Designing a minibinder against a bacterial HAD family phosphatase

The surface our binder covers, on a bacterial phosphatase of the HAD family, is formed mainly by two stretches of helix and loop that lie far apart in sequence. Together they present hydrophobic side chains, polar side chains and exposed backbone. Whatever we say about structure or binding here is predicted by computation, and none of it has been measured.

Here is the target: MIKSIIFDCFGVLTSDGWLPFAQKHFGNDPIAKQQAHDLSRQVDSGLLDYDGFVAQVADLAHVEVTQAYKDIENNVADQRLFDYVAQLKKTYKIGLLSNAGADWLDELFTADQVALFDATALSFEMGITKPYPQAYHTICDRLGVQPNEAVFVDDIERYATGAKDIGMYAIWYKNYDQLKQELEQLLANSNP

And here is the starting minibinder, 91 residues long: MKLTEEQVRKIVAVMQKLKQGNAPKVSNKEYFRRAVNFYAAEDSAVNIPPEETDELLEDLAELSDEEVDELIDELLEELTEEEIEEFKNIN

Structure prediction before any mutation:
Amino acid sequence: MIKSIIFDCFGVLTSDGWLPFAQKHFGNDPIAKQQAHDLSRQVDSGLLDYDGFVAQVADLAHVEVTQAYKDIENNVADQRLFDYVAQLKKTYKIGLLSNAGADWLDELFTADQVALFDATALSFEMGITKPYPQAYHTICDRLGVQPNEAVFVDDIERYATGAKDIGMYAIWYKNYDQLKQELEQLLANSNP
Amino acid sequence: MKLTEEQVRKIVAVMQKLKQGNAPKVSNKEYFRRAVNFYAAEDSAVNIPPEETDELLEDLAELSDEEVDELIDELLEELTEEEIEEFKNIN
Repeated sequence: MIKSIIFDCFGVLTSDGWLPFAQKHFGNDPIAKQQAHDLSRQVDSGLLDYDGFVAQVADLAHVEVTQAYKDIENNVADQRLFDYVAQLKKTYKIGLLSNAGADWLDELFTADQVALFDATALSFEMGITKPYPQAYHTICDRLGVQPNEAVFVDDIERYATGAKDIGMYAIWYKNYDQLKQELEQLLANSNP
Repeated sequence: MKLTEEQVRKIVAVMQKLKQGNAPKVSNKEYFRRAVNFYAAEDSAVNIPPEETDELLEDLAELSDEEVDELIDELLEELTEEEIEEFKNIN
């Protein structure tokens, strides 16, 4: 019986500021692109602090650090999706599992939006990222559910696959309408 | 505690990150744990084998923060200046 629904943050609950920045500045430079990728892995793994990450990618992009913060932190929360999550919270525990370089929740979301999460797991605090099994086990443990009692929603296919690999249900998120249709079908089939 | 040459190289690679000015404020034990998982999970210059990863993490879990600090200090005393400089370039 499904008891919880766990959401990714960037590309699901809010827009992503990092990928557009990286594409703009490094998309046509394979060496800089790889360096930026390595820095993003380090910050998401809790090996590099967030301010150090922003300073280094700003230097790599030849932009002012204040401009890099502004561009990377240019996120727009999806209120339509949050309204749906609030409906789901009436029945299910709600979790957040994010590859993140810092704890951004209060900057990204309103207090009412943050209050919807029964538990969160951020990769920089855990010291491990999706798609590694311990990332998924951590959020399940914090929610007090087994993997087979949880649905994971992520816009990155290999992170959705990682959840399935440890026995969770998963939805590869494309958009709101697709999520709602697939999730409601899954919940009806698994919670008769 | 006796360390193999390969374990020394892995520890020095982790400690290079700890001595850079942008490491997060966590204990040396926690930083080392994160580094072991990071390098085991990706193709990297350090490339820690899975069986050594599990053994290292088990050994690490039995040590206190102070014991890890002492281990790191002992390791640094055993390394030559050339070895330290060589390992600073491990990605």

At the outset, a binder loop carrying N22 and P24 lies along the target from G46 to G52. The binder's second helix adds Y31, R33, R34 and F38, which between them reach both stretches. We compare each variant with the baseline, meaning the best design so far, and every change is made in the binder.

1. We begin with F38I, and predicted binding is weaker. The phenylalanine rests against the target's R41, Q42, S45 and L47, whereas with isoleucine the binder cannot be placed reliably. A shorter, branched side chain probably covers this patch less well than a flat ring. We keep F38.

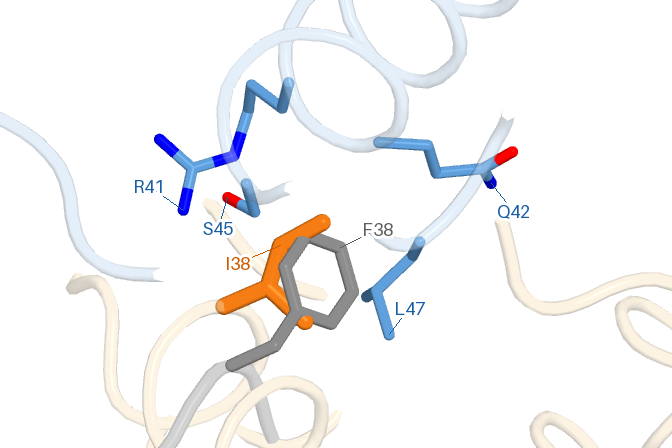
F38I beside target R41, Q42, S45 and L47, with the old side chain in gray, the new one in orange and the target's residues in blue. The close-ups each come from a single predicted structure, whose polar contacts are dashed; the discussion ignores those that don't recur across predictions.

2. With A41W, predicted binding is essentially unchanged. Alanine only grazes the target's Y132, while tryptophan lies against Y132 and P133 and its backbone hydrogen bonds to Y132. The added contact brings no evident benefit, so the baseline stays.

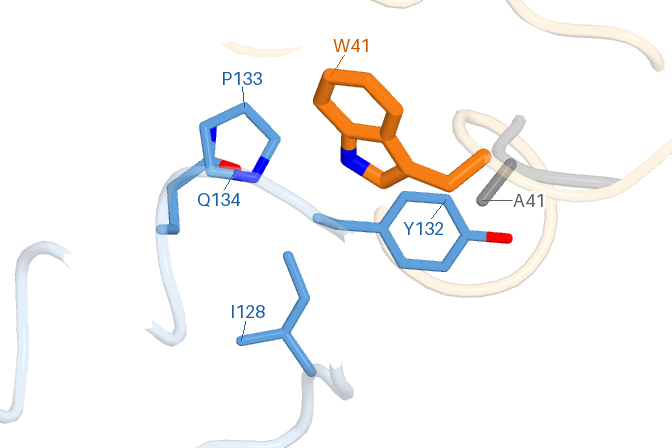
A41W with target I128, Y132, P133 and Q134.

3. Now take N22T, A23F, P24A and Y31R together: predicted binding is much weaker. In the baseline, N22 pairs its backbone with that of target D49, P24 sits on target G46, L47 and L48, and Y31 hydrogen bonds to the backbone of L47. A23 makes only light contact. The variant has no dependable docking position and is dropped. It may have lost its hold on that target loop, but we cannot blame any single change.

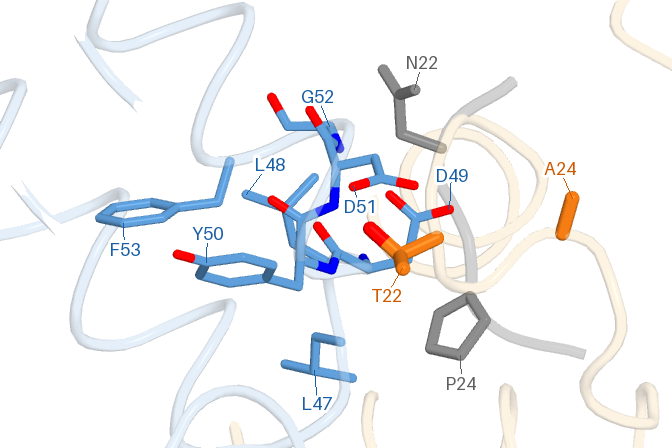
N22T and P24A along the target segment from L47 to F53.

4. E42P leaves predicted binding about where it was. The glutamate has no lasting contact with the target, and the proline leans on target Y132. That extra touch from a binder loop seems to count for little, and we keep E42.

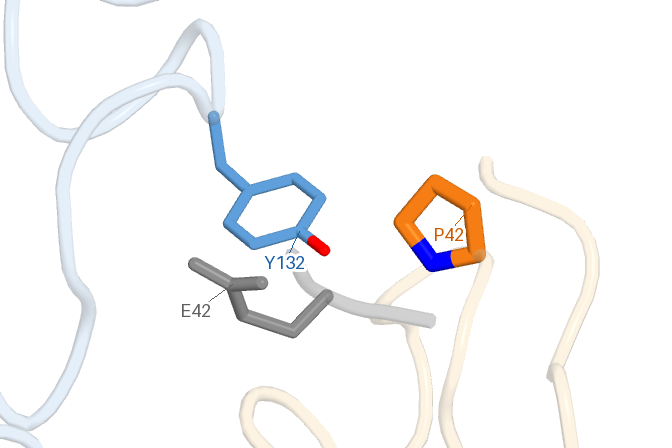
E42P next to target Y132.

5. R34Q is expected to hurt badly. The arginine hydrogen bonds to the backbone of target G46 and F124 and lies against G46, L47 and G127, tying the two stretches together. With glutamine, no trustworthy complex emerges. Being shorter and uncharged, it presumably cannot bridge those backbone carbonyls, so R34 stays.

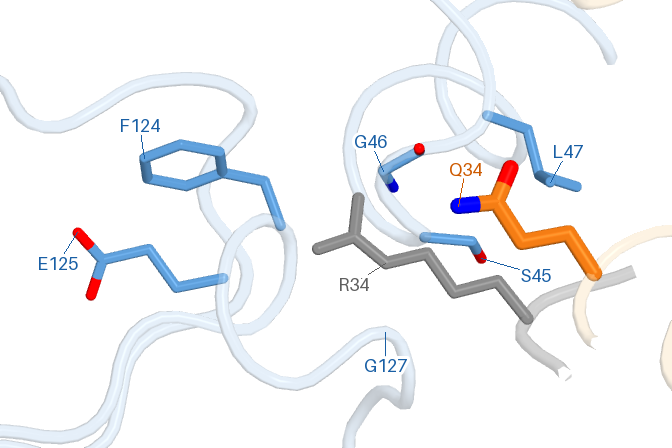
R34Q among target G46, L47, F124 and G127.

6. For N37Y, predicted binding is stronger. Asparagine just brushes target G127, but tyrosine settles against target I128 and Y132, and its backbone hydrogen bonds to Y132. The larger ring likely covers hydrophobic surface that asparagine cannot reach. This variant becomes the baseline.

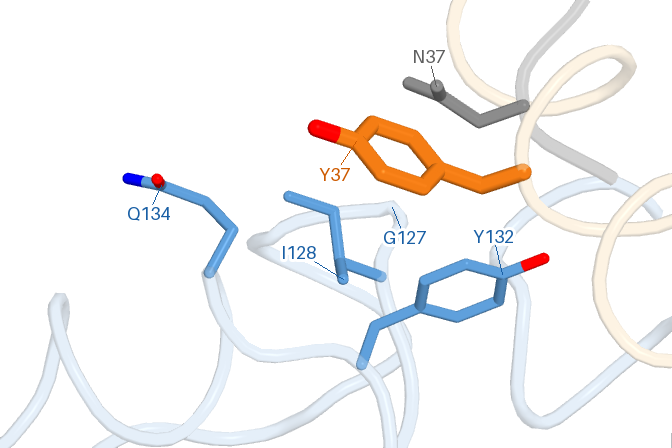
N37Y with target G127, I128, Y132 and Q134.

7. Next is N22G, with predicted binding about the same. Glycine gives up the contact with target G52 but keeps the hydrogen bond to target D49, which runs from backbone to backbone and needs no side chain. New hydrogen bonds link the backbone of binder G21 to target Q56, and binder D43 to target H37, without a clear net gain. The baseline does not move.

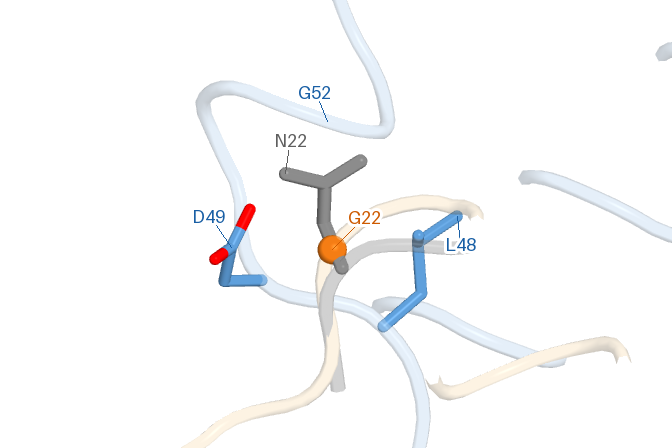
N22G near target L48, D49 and G52.

8. A23L reduces predicted binding. Alanine skims target L47 and D49, leucine skims only L47, and the binder's neighboring P24 loses its contact with target G46. Perhaps the bulkier side chain nudges the loop out of position. We keep alanine.

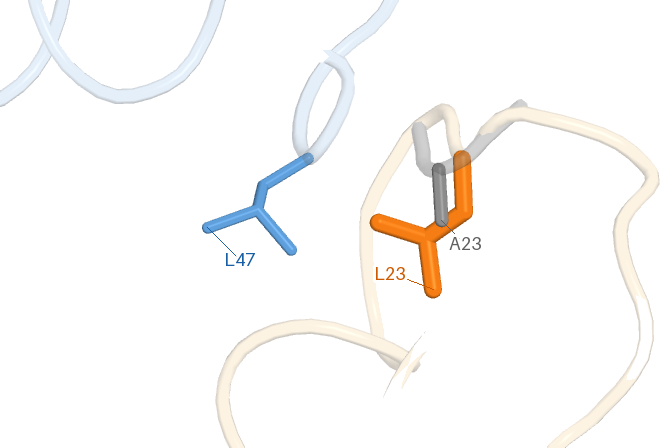
A23L beside target L47.

9. When V8L, L18I and N22G come together, predicted binding is much stronger. Binder position 8 has no stable target contact before or after. At 18, in the first helix, isoleucine retains leucine's contacts with target Q42 and L47 and adds L48. G22 preserves the backbone bond to target D49, while binder P24 loses target G46. Since N22G alone made little difference, the helix changes or the combination may improve the fit, though these modest contact shifts hardly explain so large a gain. All three join N37Y in the baseline.

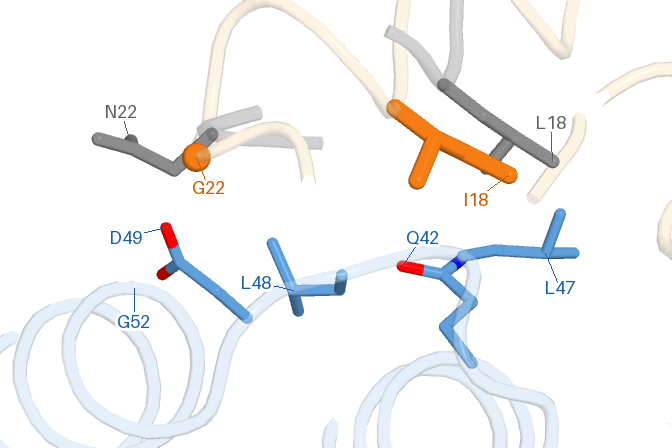
L18I and N22G with target Q42, L47, L48, D49 and G52.

10. With E30N, R34H, F38L and A40G, predicted binding is greatly reduced. The baseline has R34 bridging the target's backbone, F38 on target R41, Q42 and L47, A40 against target Y132, and E30 just reaching target M126. The variant finds no convincing placement and is set aside. The earlier single changes make positions 34 and 38 the likely culprits, though this variant cannot separate them from the rest.

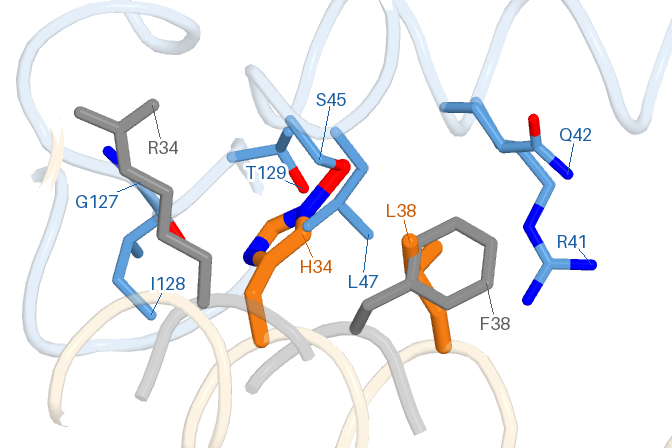
R34H and F38L with target R41, Q42, L47 and G127.

11. The combination of G21D, E30D, R34H and A41L gives far weaker predicted binding. Binder G21, E30 and A41 make only glancing contacts in the baseline, so R34 is the one firmly engaged residue replaced. The new complex is too uncertain to read contacts from. Histidine is plausibly too short for arginine's bridge, although the other changes may contribute. We carry none forward.

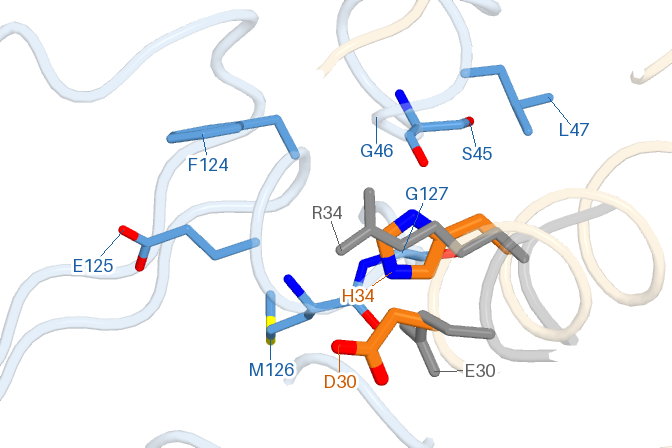
R34H and E30D facing target G46, L47, F124 and M126.

12. Together, A23V, A35L and F38V are expected to hurt a great deal. Binder V23 and L35 both make fuller contact with target L47. But V38 touches only target R41, losing Q42, L47 and its backbone hydrogen bond to R41. Binder R34 also stops resting on target G46, and binder N91 loses a hydrogen bond to target D38. More hydrophobic bulk around L47 apparently cannot offset these losses, and the baseline stands.

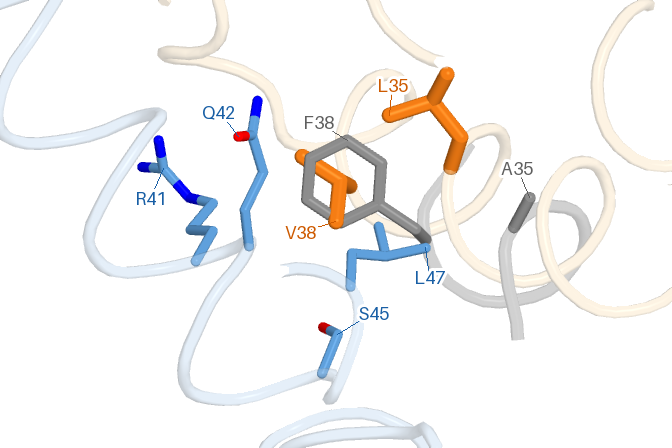
F38V and A35L with target R41, Q42, S45 and L47.

13. Now consider V14S, F38Y, Y39L and I84L: predicted binding is improved. Binder positions 14, 39 and 84 have no persistent target contact in either form. Y38 keeps phenylalanine's contacts with target R41, Q42 and L47 and adds a hydrogen bond to Q42. Meanwhile, binder I18, A40 and N91 lose contacts with target L48, Y132 and D38, respectively. Adding a hydroxyl while keeping the ring is an appealing explanation, but F38Y is not tested alone. All four changes enter the baseline.

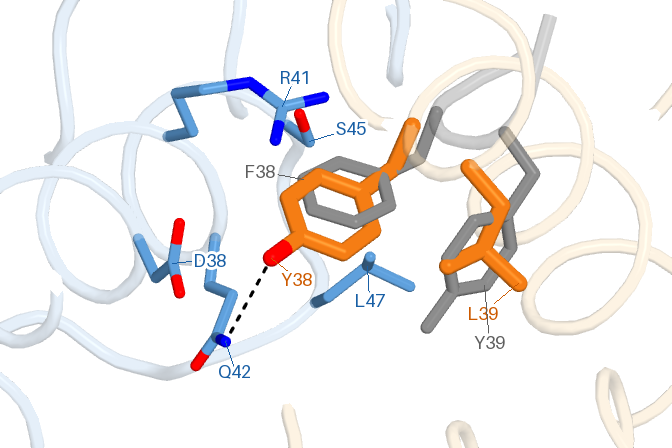
F38Y and Y39L with target D38, R41, Q42, S45 and L47.

14. After R34F, Y38A, A41S and N91H, predicted binding is sharply reduced. In the baseline, A41 contacts target Y132 and N91 only brushes target Q35, while R34 and Y38 are closely engaged. No reliable bound arrangement is found for the variant. Phenylalanine cannot donate arginine's side-chain hydrogen bonds, and alanine has no ring, so two main supports probably go at once. We discard it.

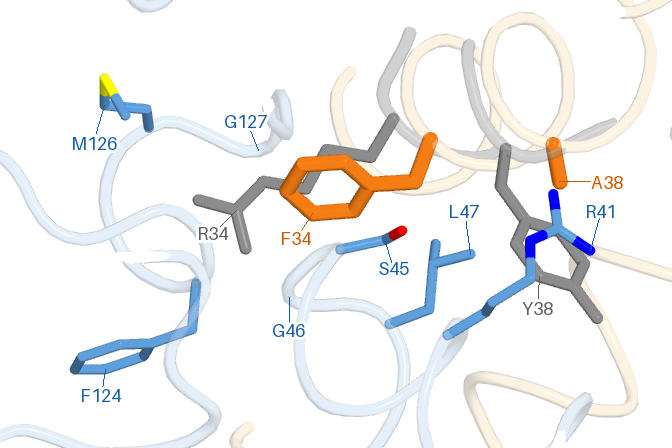
R34F and Y38A with target R41, G46, L47, F124 and G127.

15. For I18K, G21K, G22K and N28V, predicted binding is much weaker. K18 trades isoleucine's contacts with target Q42 and L47 for a salt bridge with target D38. K22 keeps the backbone bond to target D49 and meets G52, while K21 and V28 have no regular target partner. Binder Q20 gains contacts with target Q42, L48 and Q56, but binder Y31 loses its hydrogen bond to the L47 backbone. The losses around L47 seem to outweigh the gains, and we retain the baseline.

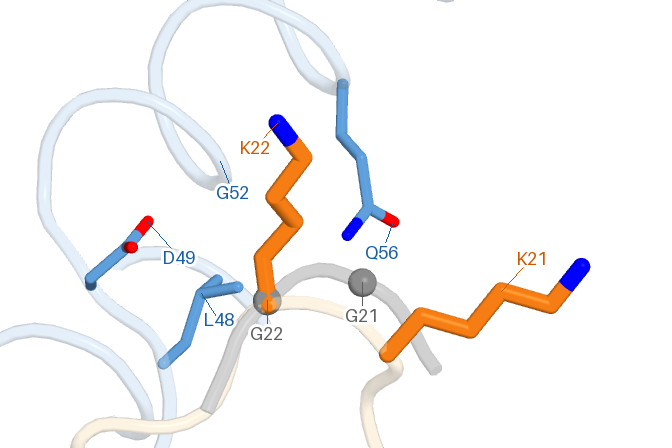
G22K and G21K near target L48, D49, G52 and Q56.

The best design overall is variant 13, which carries V8L, V14S, L18I, N22G, N37Y, F38Y, Y39L and I84L. Its predicted binding is much stronger than that of the starting design, and its interface is modelled with confidence.

Here is its sequence: MKLTEEQLRKIVASMQKIKQGGAPKVSNKEYFRRAVYYLAAEDSAVNIPPEETDELLEDLAELSDEEVDELIDELLEELTEEELEEFKNIN

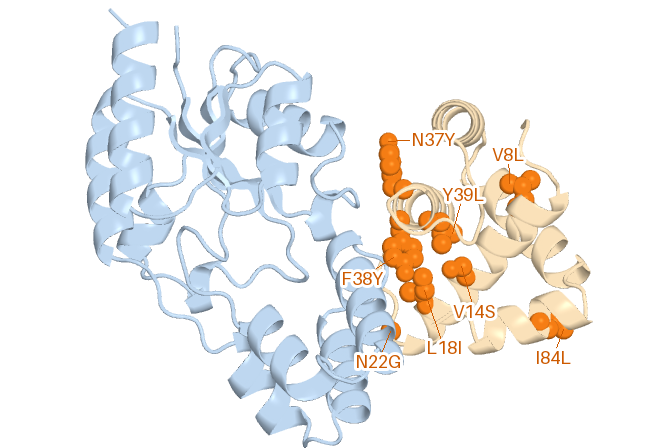
The whole final complex, with the target in pale blue, the binder in pale orange and the side chains that differ from the start as orange spheres.

So what does this target want from a binder? The predictions favor arginine at binder position 34, spanning the backbone of target G46 and F124. They favor tyrosine at 37, against target I128 and Y132, and an aromatic ring at 38, over target R41, Q42 and L47, where tyrosine can also hydrogen bond to Q42. The best design surrounds target L47 with binder I18, P24 and Y31, and uses binder R33 to reach the backbone of target M126. At binder position 22, the backbone makes the bond to target D49, so glycine suffices.

The predictions argue against replacing R34, putting an aliphatic side chain at 38, or crowding position 23 with leucine. Less certainly, because those changes come in groups, they discourage charged residues at 18 and 31. Extra contact with target Y132 from binder positions 41 and 42 is expected to add little.